# Nanobody swaps against a Cyclobacterium sorting domain protein

The target was the secretion system C-terminal sorting domain-containing protein from Cyclobacterium.

Target sequence: MKNILKSSAIAALMLVSLTSMAEEPSTSLTKGSEATSLVFKMNAPSQASSVSISDENGHTLFYEYVMDTDYSKLFNLKNLHSGTYHLNVNNEASTIVYSVAIKDKMVTSINKIESITPSVFEEEGQKVHLNLENKDLSKVNIKIQNEADAQFFGETLISQANIVKTFNFEKANKGNYTITVKDGKKVYQKNIHVN

Starting nanobody, numbered sequentially along the chain: QVQLVESGGGLVQAGGSLRLSCAASRRIPSNSAMAWFRQAPGKEREFVAKIEWSDGSTTYGDSVKGRFTISRDKGKNTVYLQMDSLKPEDTAVYYCAAEQPVRPPYMPVYRIYWGQGTQVTVSS

Co-folded model of the target and the binder:
Amino acid sequence: MKNILKSSAIAALMLVSLTSMAEEPSTSLTKGSEATSLVFKMNAPSQASSVSISDENGHTLFYEYVMDTDYSKLFNLKNLHSGTYHLNVNNEASTIVYSVAIKDKMVTSINKIESITPSVFEEEGQKVHLNLENKDLSKVNIKIQNEADAQFFGETLISQANIVKTFNFEKANKGNYTITVKDGKKVYQKNIHVN
Amino acid sequence: QVQLVESGGGLVQAGGSLRLSCAASRRIPSNSAMAWFRQAPGKEREFVAKIEWSDGSTTYGDSVKGRFTISRDKGKNTVYLQMDSLKPEDTAVYYCAAEQPVRPPYMPVYRIYWGQGTQVTVSS
């Protein structure tokens, strides 16, 4: 008699778990008060995201690891040269990339170019395995930074079709780290917490 | 965390005026700015007006120049938006924002705190 009721309760909890999936963040990027300013807003019910800004050569100009469900920043790009820049939003479920054009100290366009990323990272304990197909033989930049924007690793790979790397965090200081891989068109990020 | 509370929204006929207020729960730092943004249904949030807290210098969006005036009372931690010559196109939720700097000036970055918004409806 009592065992039947326990089985029903377990089945109900399992059904709730099966319908509970990580949600993609809701984001917007719009012009701000100045010709070179951008207002970014993100509501992220999932746990962790990273927000970064990079130039077209893959250099990171801004990085922040975001744990909050609400995130809103104004970025003023007034000191940047004319060119194309990317604002990248990454979490476990998705990658969103905004392409931003600056010409003559003015934001001339904002375009959202991606919203979902295939996983190229696999965790194994305190190690992270990267497996990236680079069919176009694009230049690939790899870097690892902590939450204070300090860079611990950097490599540029030229004309390599398959990129297989293992990053070992077993000796890393406690803190949060992000692996960023840029293949010219896409940005892949993996957040790692070291206890 | 600063909390922002807007007031003064409502229904007004075209050509009329409204004054919005936004009170901050904490003293606004001198290197910050206060701003108004608006969002009409189905549109992205757009900039309306900004005032620098220390020197009171102002910036306006093109669609509201000459009709809207932003001002502040530093003693009351309050920013105001005087809206004159209102048009149906001004119908939106108006949001108060506080823009507080968080990084050195190489690429300036500001944390934005948002109010809950106040509805302004301009009828024909």

All structures and effects on binding were computed rather than measured, with each outcome judged from a predicted interface.

## 1. K50W

K50W, in CDR2, was annotated as making the binder's predicted binding far worse. The lysine had formed a salt bridge with target E34, and had both hydrogen-bonded to and packed against target S33. With tryptophan, no reliable bound arrangement emerged. A bulky, neutral ring probably suited this polar, acidic loop much less than a flexible positive side chain did. The starting sequence remained the working design.

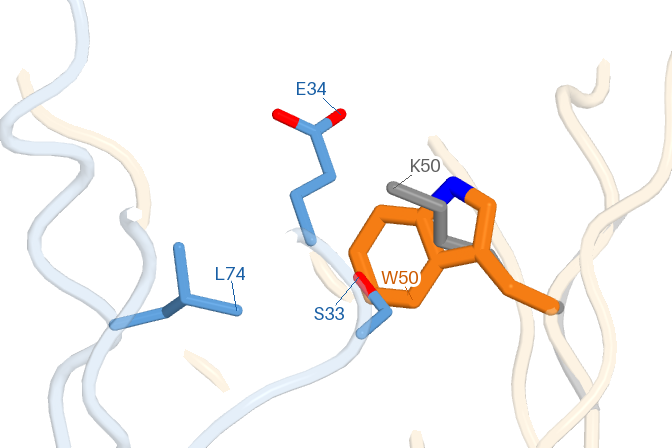
K50W overlaid on the earlier pose near target S33, E34 and L74, with the old side chain gray, the new one orange and target residues blue. Throughout, dashed lines are the polar contacts of just the one model drawn; the discussion ignores those that don't recur across predictions.

## 2. P105Y

The predicted effect of P105Y, in CDR3, was stronger binding. The proline's backbone had hydrogen-bonded to target N79, whereas the tyrosine made no lasting contact with the target. Nearby, binder R103 gained a hydrogen bond to the backbone of target L61. The benefit therefore seemed indirect, perhaps because removing a rigid proline let the loop settle differently. P105Y entered the working design.

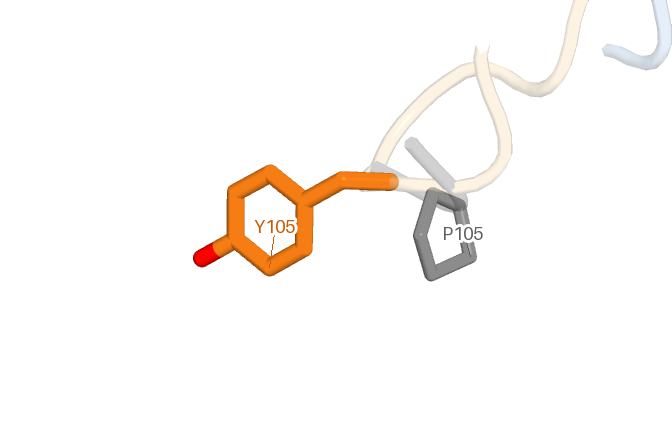
P105Y in close-up, with no target residue near enough to be drawn.

## 3. K50T and P108Y

After K50T in CDR2 and P108Y in CDR3, the binder was expected to bind far more loosely. Binder K50 had paired with target E34, while binder P108 had rested against target N76 and shared a backbone hydrogen bond with it. The mutant could not be placed on the target with confidence. Losing the positive charge again was a plausible cause, although the large ring at 108 could also have contributed. Neither swap was kept.

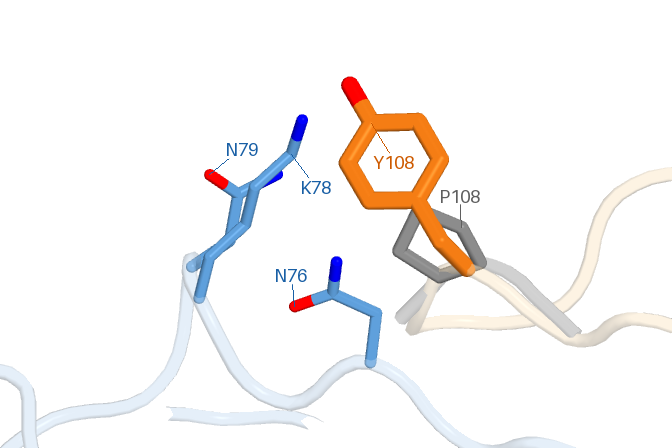
P108Y with target N76, K78 and N79.

## 4. P108V and V109Y

With the CDR3 swaps P108V and V109Y, the binder was predicted to underperform the working design by a wide margin. Binder P108 had lain against target N76, and binder V109 against target F62, K73 and F75. The mutant's position was too uncertain to assign new contacts. Tyrosine may have been too large for the space beside the two phenylalanines, or the loop may have needed proline's stiffness. Both swaps were dropped.

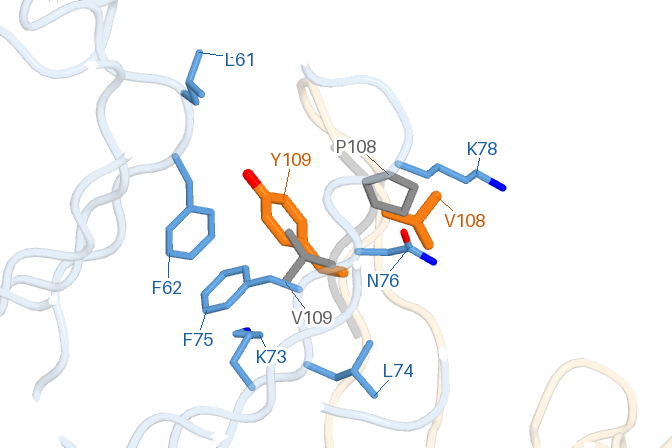
P108V and V109Y with target residues including F62, K73, F75 and N76.

## 5. R103D and Y106R

Binding was computed for the CDR3 mutant carrying R103D and Y106R, and the result was a large loss relative to the working design. Binder R103 had hydrogen-bonded to the backbone of target L61, but aspartate found no stable partner. Binder Y106 had contacted target N79 and L80. Arginine there instead hydrogen-bonded to target H59 and the T60 backbone, and leaned on L61. Binder M107 also shifted from target F62 to F75.

The new hydrogen bonds apparently did not make up for what was lost, though the cost could not be assigned to either swap. The pair was discarded.

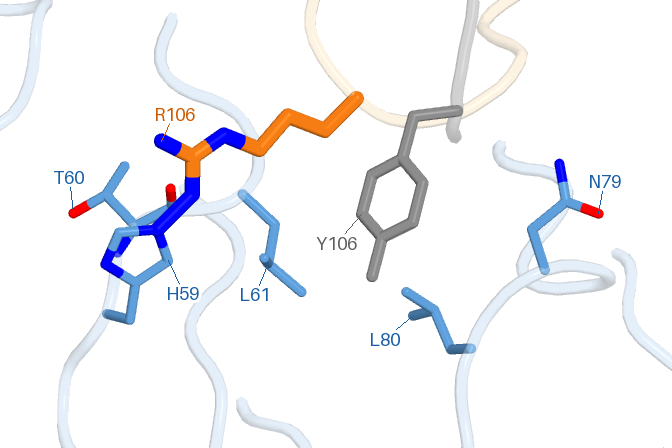
Y106R with target H59, T60, L61, N79 and L80.

## 6. E99Q and Y110R

Following E99Q and Y110R in CDR3, the modelled complex showed severely impaired binding. Binder E99 had only grazed target L74, while binder Y110 had packed against that strand residue and paired with its backbone. No dependable pose remained. Placing a charged arginine against leucine seemed the likelier problem, but the two swaps were not separated. The working design was unchanged.

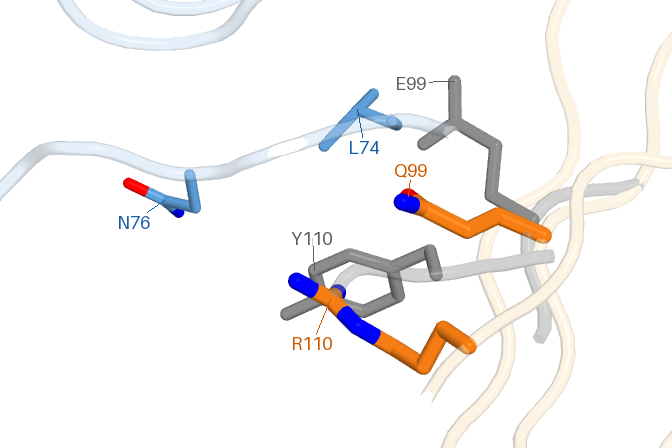
E99Q and Y110R overlaid on the earlier pose, with target L74 and N76.

## 7. R111Y

R111Y, in CDR3, was predicted to make the binder bind far worse. The arginine had packed against target K73 despite their like charges, yet replacing it left no convincing bound structure. The contacts did not explain the size of the loss. Removing an apparent repulsion was evidently no guarantee of a gain, and binder R111 stayed.

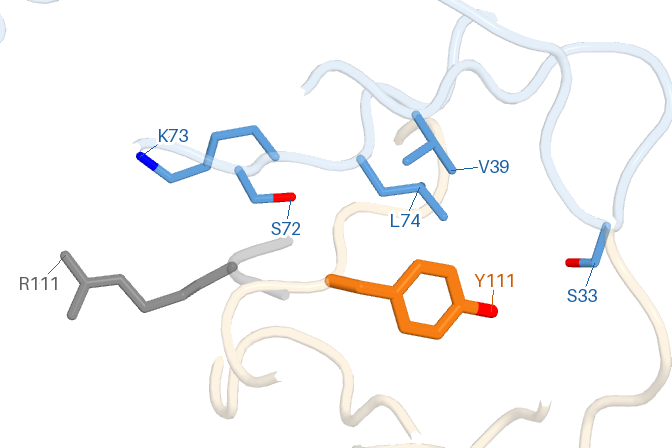
R111Y overlaid on the earlier pose, with target S33, V39, S72, K73 and L74.

## 8. M107Y and P108Q

The expected effect of M107Y with P108Q, both in CDR3, was much weaker binding. Binder M107 had reached into a hydrophobic patch including target I53, L61 and F62, and binder P108 had sat against target N76. The mutant had no well-defined placement. Burying a tyrosine hydroxyl among nonpolar groups may have been costly, as may losing the proline. Neither swap was carried forward.

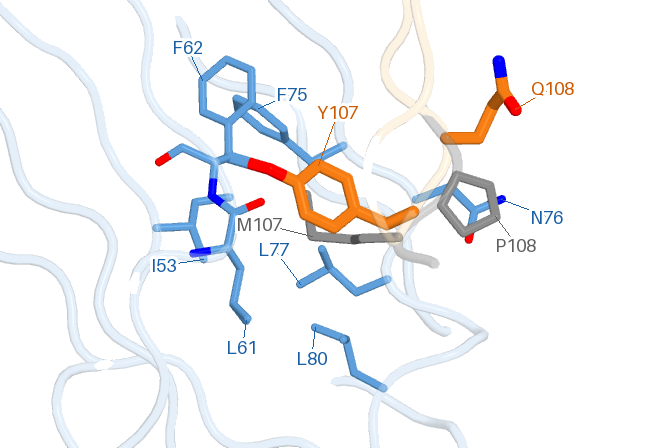
M107Y and P108Q with target residues including I53, L61, F62, F75 and N76.

## 9. Y110M

After the single CDR3 swap Y110M, the binder was predicted to hold the target much more loosely. Methionine kept both the backbone hydrogen bond and the packing with target L74, so the contacts alone did not account for the result. Tyrosine's broad, rigid ring may have covered the leucine better or supported the loop's shape. Binder Y110 was retained.

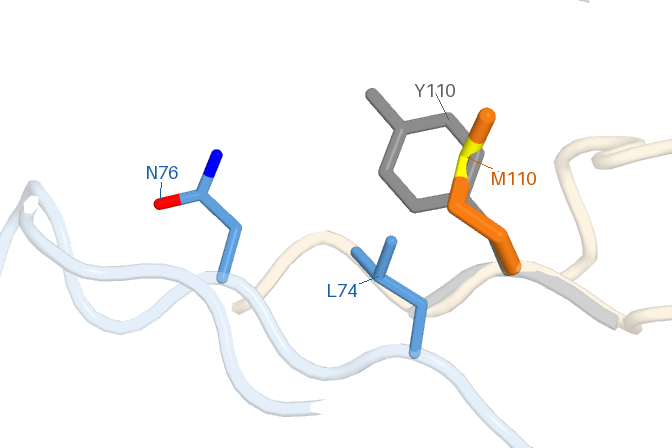
Y110M with target L74 and N76.

## 10. V102L and P104N

Assessed with V102L and P104N in CDR3, the binder outperformed the working design in predicted binding. Binder V102 had scarcely reached target K73, whereas the longer leucine packed against it. Binder P104 had lacked a steady contact, whereas asparagine hydrogen-bonded to the backbone of target L61.

Their neighbors adjusted. Binder R103 gave up its own bond to that backbone, binder Y106 lost its backbone bond to target N79, and binder M107 moved from target F62 to F75. Two underused positions had acquired contacts, and either or both could have supplied the gain. Both swaps joined the working design.

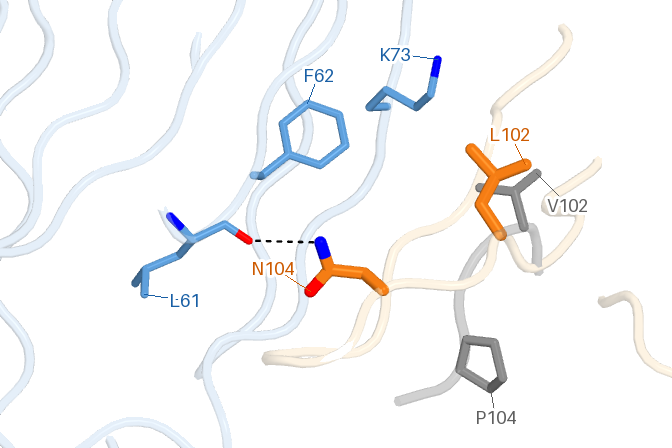
V102L and P104N with target L61, F62 and K73.

## 11. Y106A and P108D

For the CDR3 mutant carrying Y106A and P108D, the computed result was a loss of binding relative to the working design. Binder Y106 had by then been hydrogen-bonding to target H59 and packing against H59 and L61. Alanine kept only the contact with target L61. Aspartate at 108 preserved the backbone bond to target N76 and added a salt bridge with target K78, but lacked proline's packing.

Binder Y105 and V109 picked up contacts with target F62 and K73, respectively. However, binder N104 lost its bond to target L61, and binder I112 let go of target S72. The new salt bridge seemed insufficient to offset the losses along the loop, and the swaps were dropped.

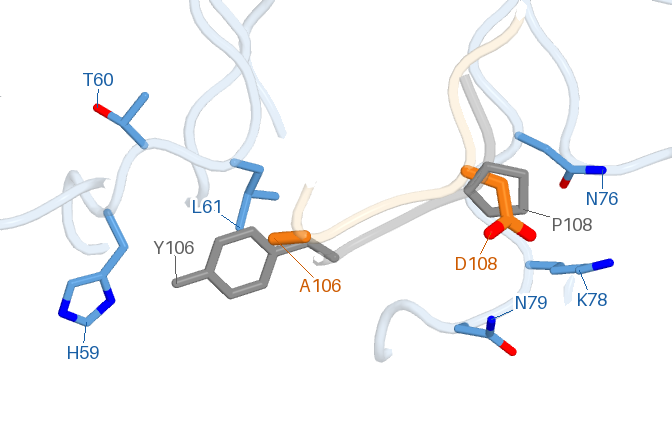
Y106A and P108D with target residues including H59, L61, N76 and K78.

## 12. N104M and Y110I

Following N104M and Y110I in CDR3, the complex showed greatly impaired predicted binding. Binder position 104 traded its hydrogen bond to the target L61 backbone for packing against target F62. Isoleucine at 110 kept tyrosine's contacts with target L74, and binder V109 gained one with target K73. The result echoed Y110M, although the missing asparagine bond could also have mattered. Neither swap was kept.

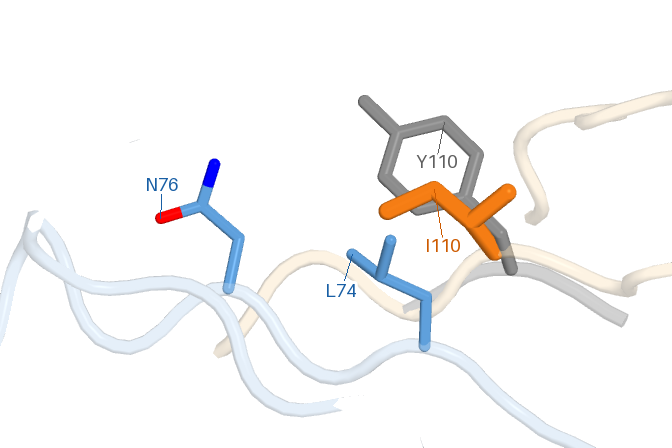
Y110I with target L74 and N76.

## 13. E99L and I112V

E99L and I112V, in CDR3, were together annotated as improving predicted binding. Leucine at 99 packed against target L74, which glutamate had only brushed. Valine at 112 lost isoleucine's contact with target V39, but kept the backbone bond to target S72 and the packing along S72, K73 and L74. Binder R111 also gained packing against target K73.

Replacing a charge beside target L74 with a nonpolar group was a plausible source of the gain, though neither swap was tested alone. Both entered the working design.

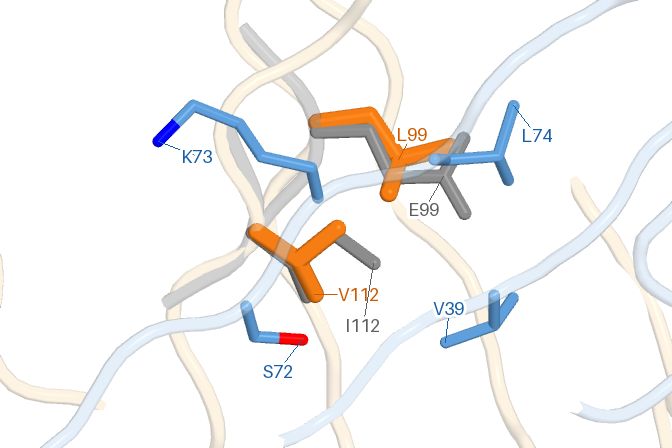
E99L and I112V with target V39, S72, K73 and L74.

## 14. M107F

The computed effect of M107F, in CDR3, was binding of about the same strength. Methionine had touched target I53, L61 and F75, and phenylalanine extended this to target F62, L77 and L80. Binder P108 gained contact with target K78, but binder Y106 lost its hydrogen bond and packing with target H59. Wider coverage of the patch may have been cancelled by that neighboring loss. The working design kept M107.

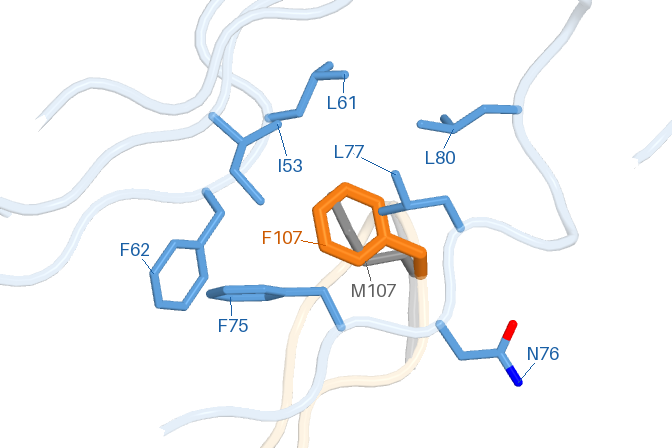
M107F with target residues including I53, L61, F62, F75, L77 and L80.

## 15. L99I and Y110H

After L99I and Y110H in CDR3, the binder was expected to bind more loosely. Both new side chains still lay against target L74, and the backbone bond from binder position 110 survived, but binder R111 lost its packing with target K73. The drop was milder than in the other mutants at 110, perhaps because histidine retained a flat ring, although the accompanying swap clouded the comparison. Both swaps were set aside.

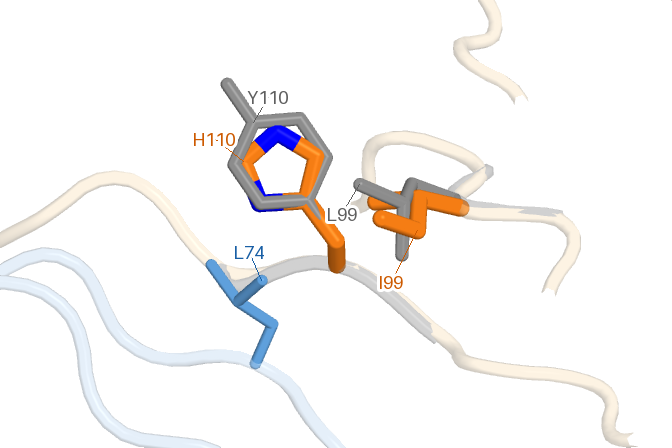
L99I and Y110H with target L74.

## The final design and what the predictions favored

The best design was mutant 13, which carried E99L, V102L, P104N, P105Y and I112V. Its predicted binding was far better than that of the start, and its interface was modelled with confidence.

Final sequence: QVQLVESGGGLVQAGGSLRLSCAASRRIPSNSAMAWFRQAPGKEREFVAKIEWSDGSTTYGDSVKGRFTISRDKGKNTVYLQMDSLKPEDTAVYYCAALQPLRNYYMPVYRVYWGQGTQVTVSS

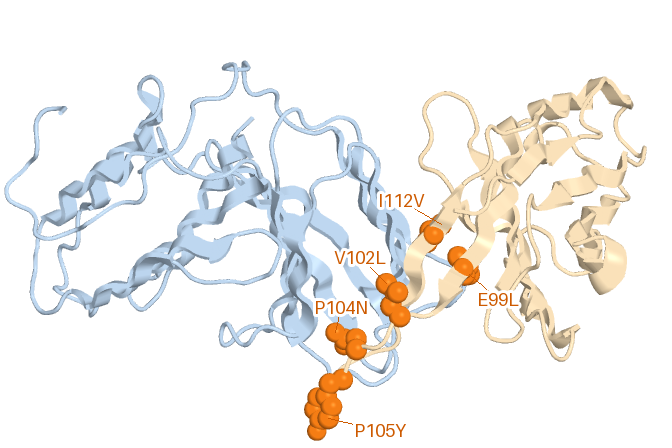
The whole final complex, with the target pale blue, the binder pale orange and side chains that differ from the start as orange spheres.

The predictions favored a CDR3 running alongside the target strand from S72 to N76, with backbone hydrogen bonds from binder P108, Y110 and V112. Tyrosine was preferred at 110, even over replacements that made the same contacts. The favored designs had leucines at binder 99 and 102, against target L74 and K73, and an asparagine at 104 bonded to the target L61 backbone, though each arrived in a paired swap. At binder 105, tyrosine did better than proline without a steady contact of its own.

The target's hydrophobic patch around I53, L61 and F75 accepted methionine or phenylalanine at binder 107. Beside it, binder Y106 met target H59, and the compact binder V109 met target F62 and F75. Outside CDR3, the predictions favored a positive binder K50 opposite target E34, while the unvaried framework residues F37, E44, F47 and W114 supplied further packing.

The clearest swaps to avoid were K50W, Y110M and R111Y, each predicted to be very costly alone. Every mutant replacing binder R103, Y106, P108 or V109 also fared worse, but always alongside another swap, so the predictions favored keeping those residues with less certainty.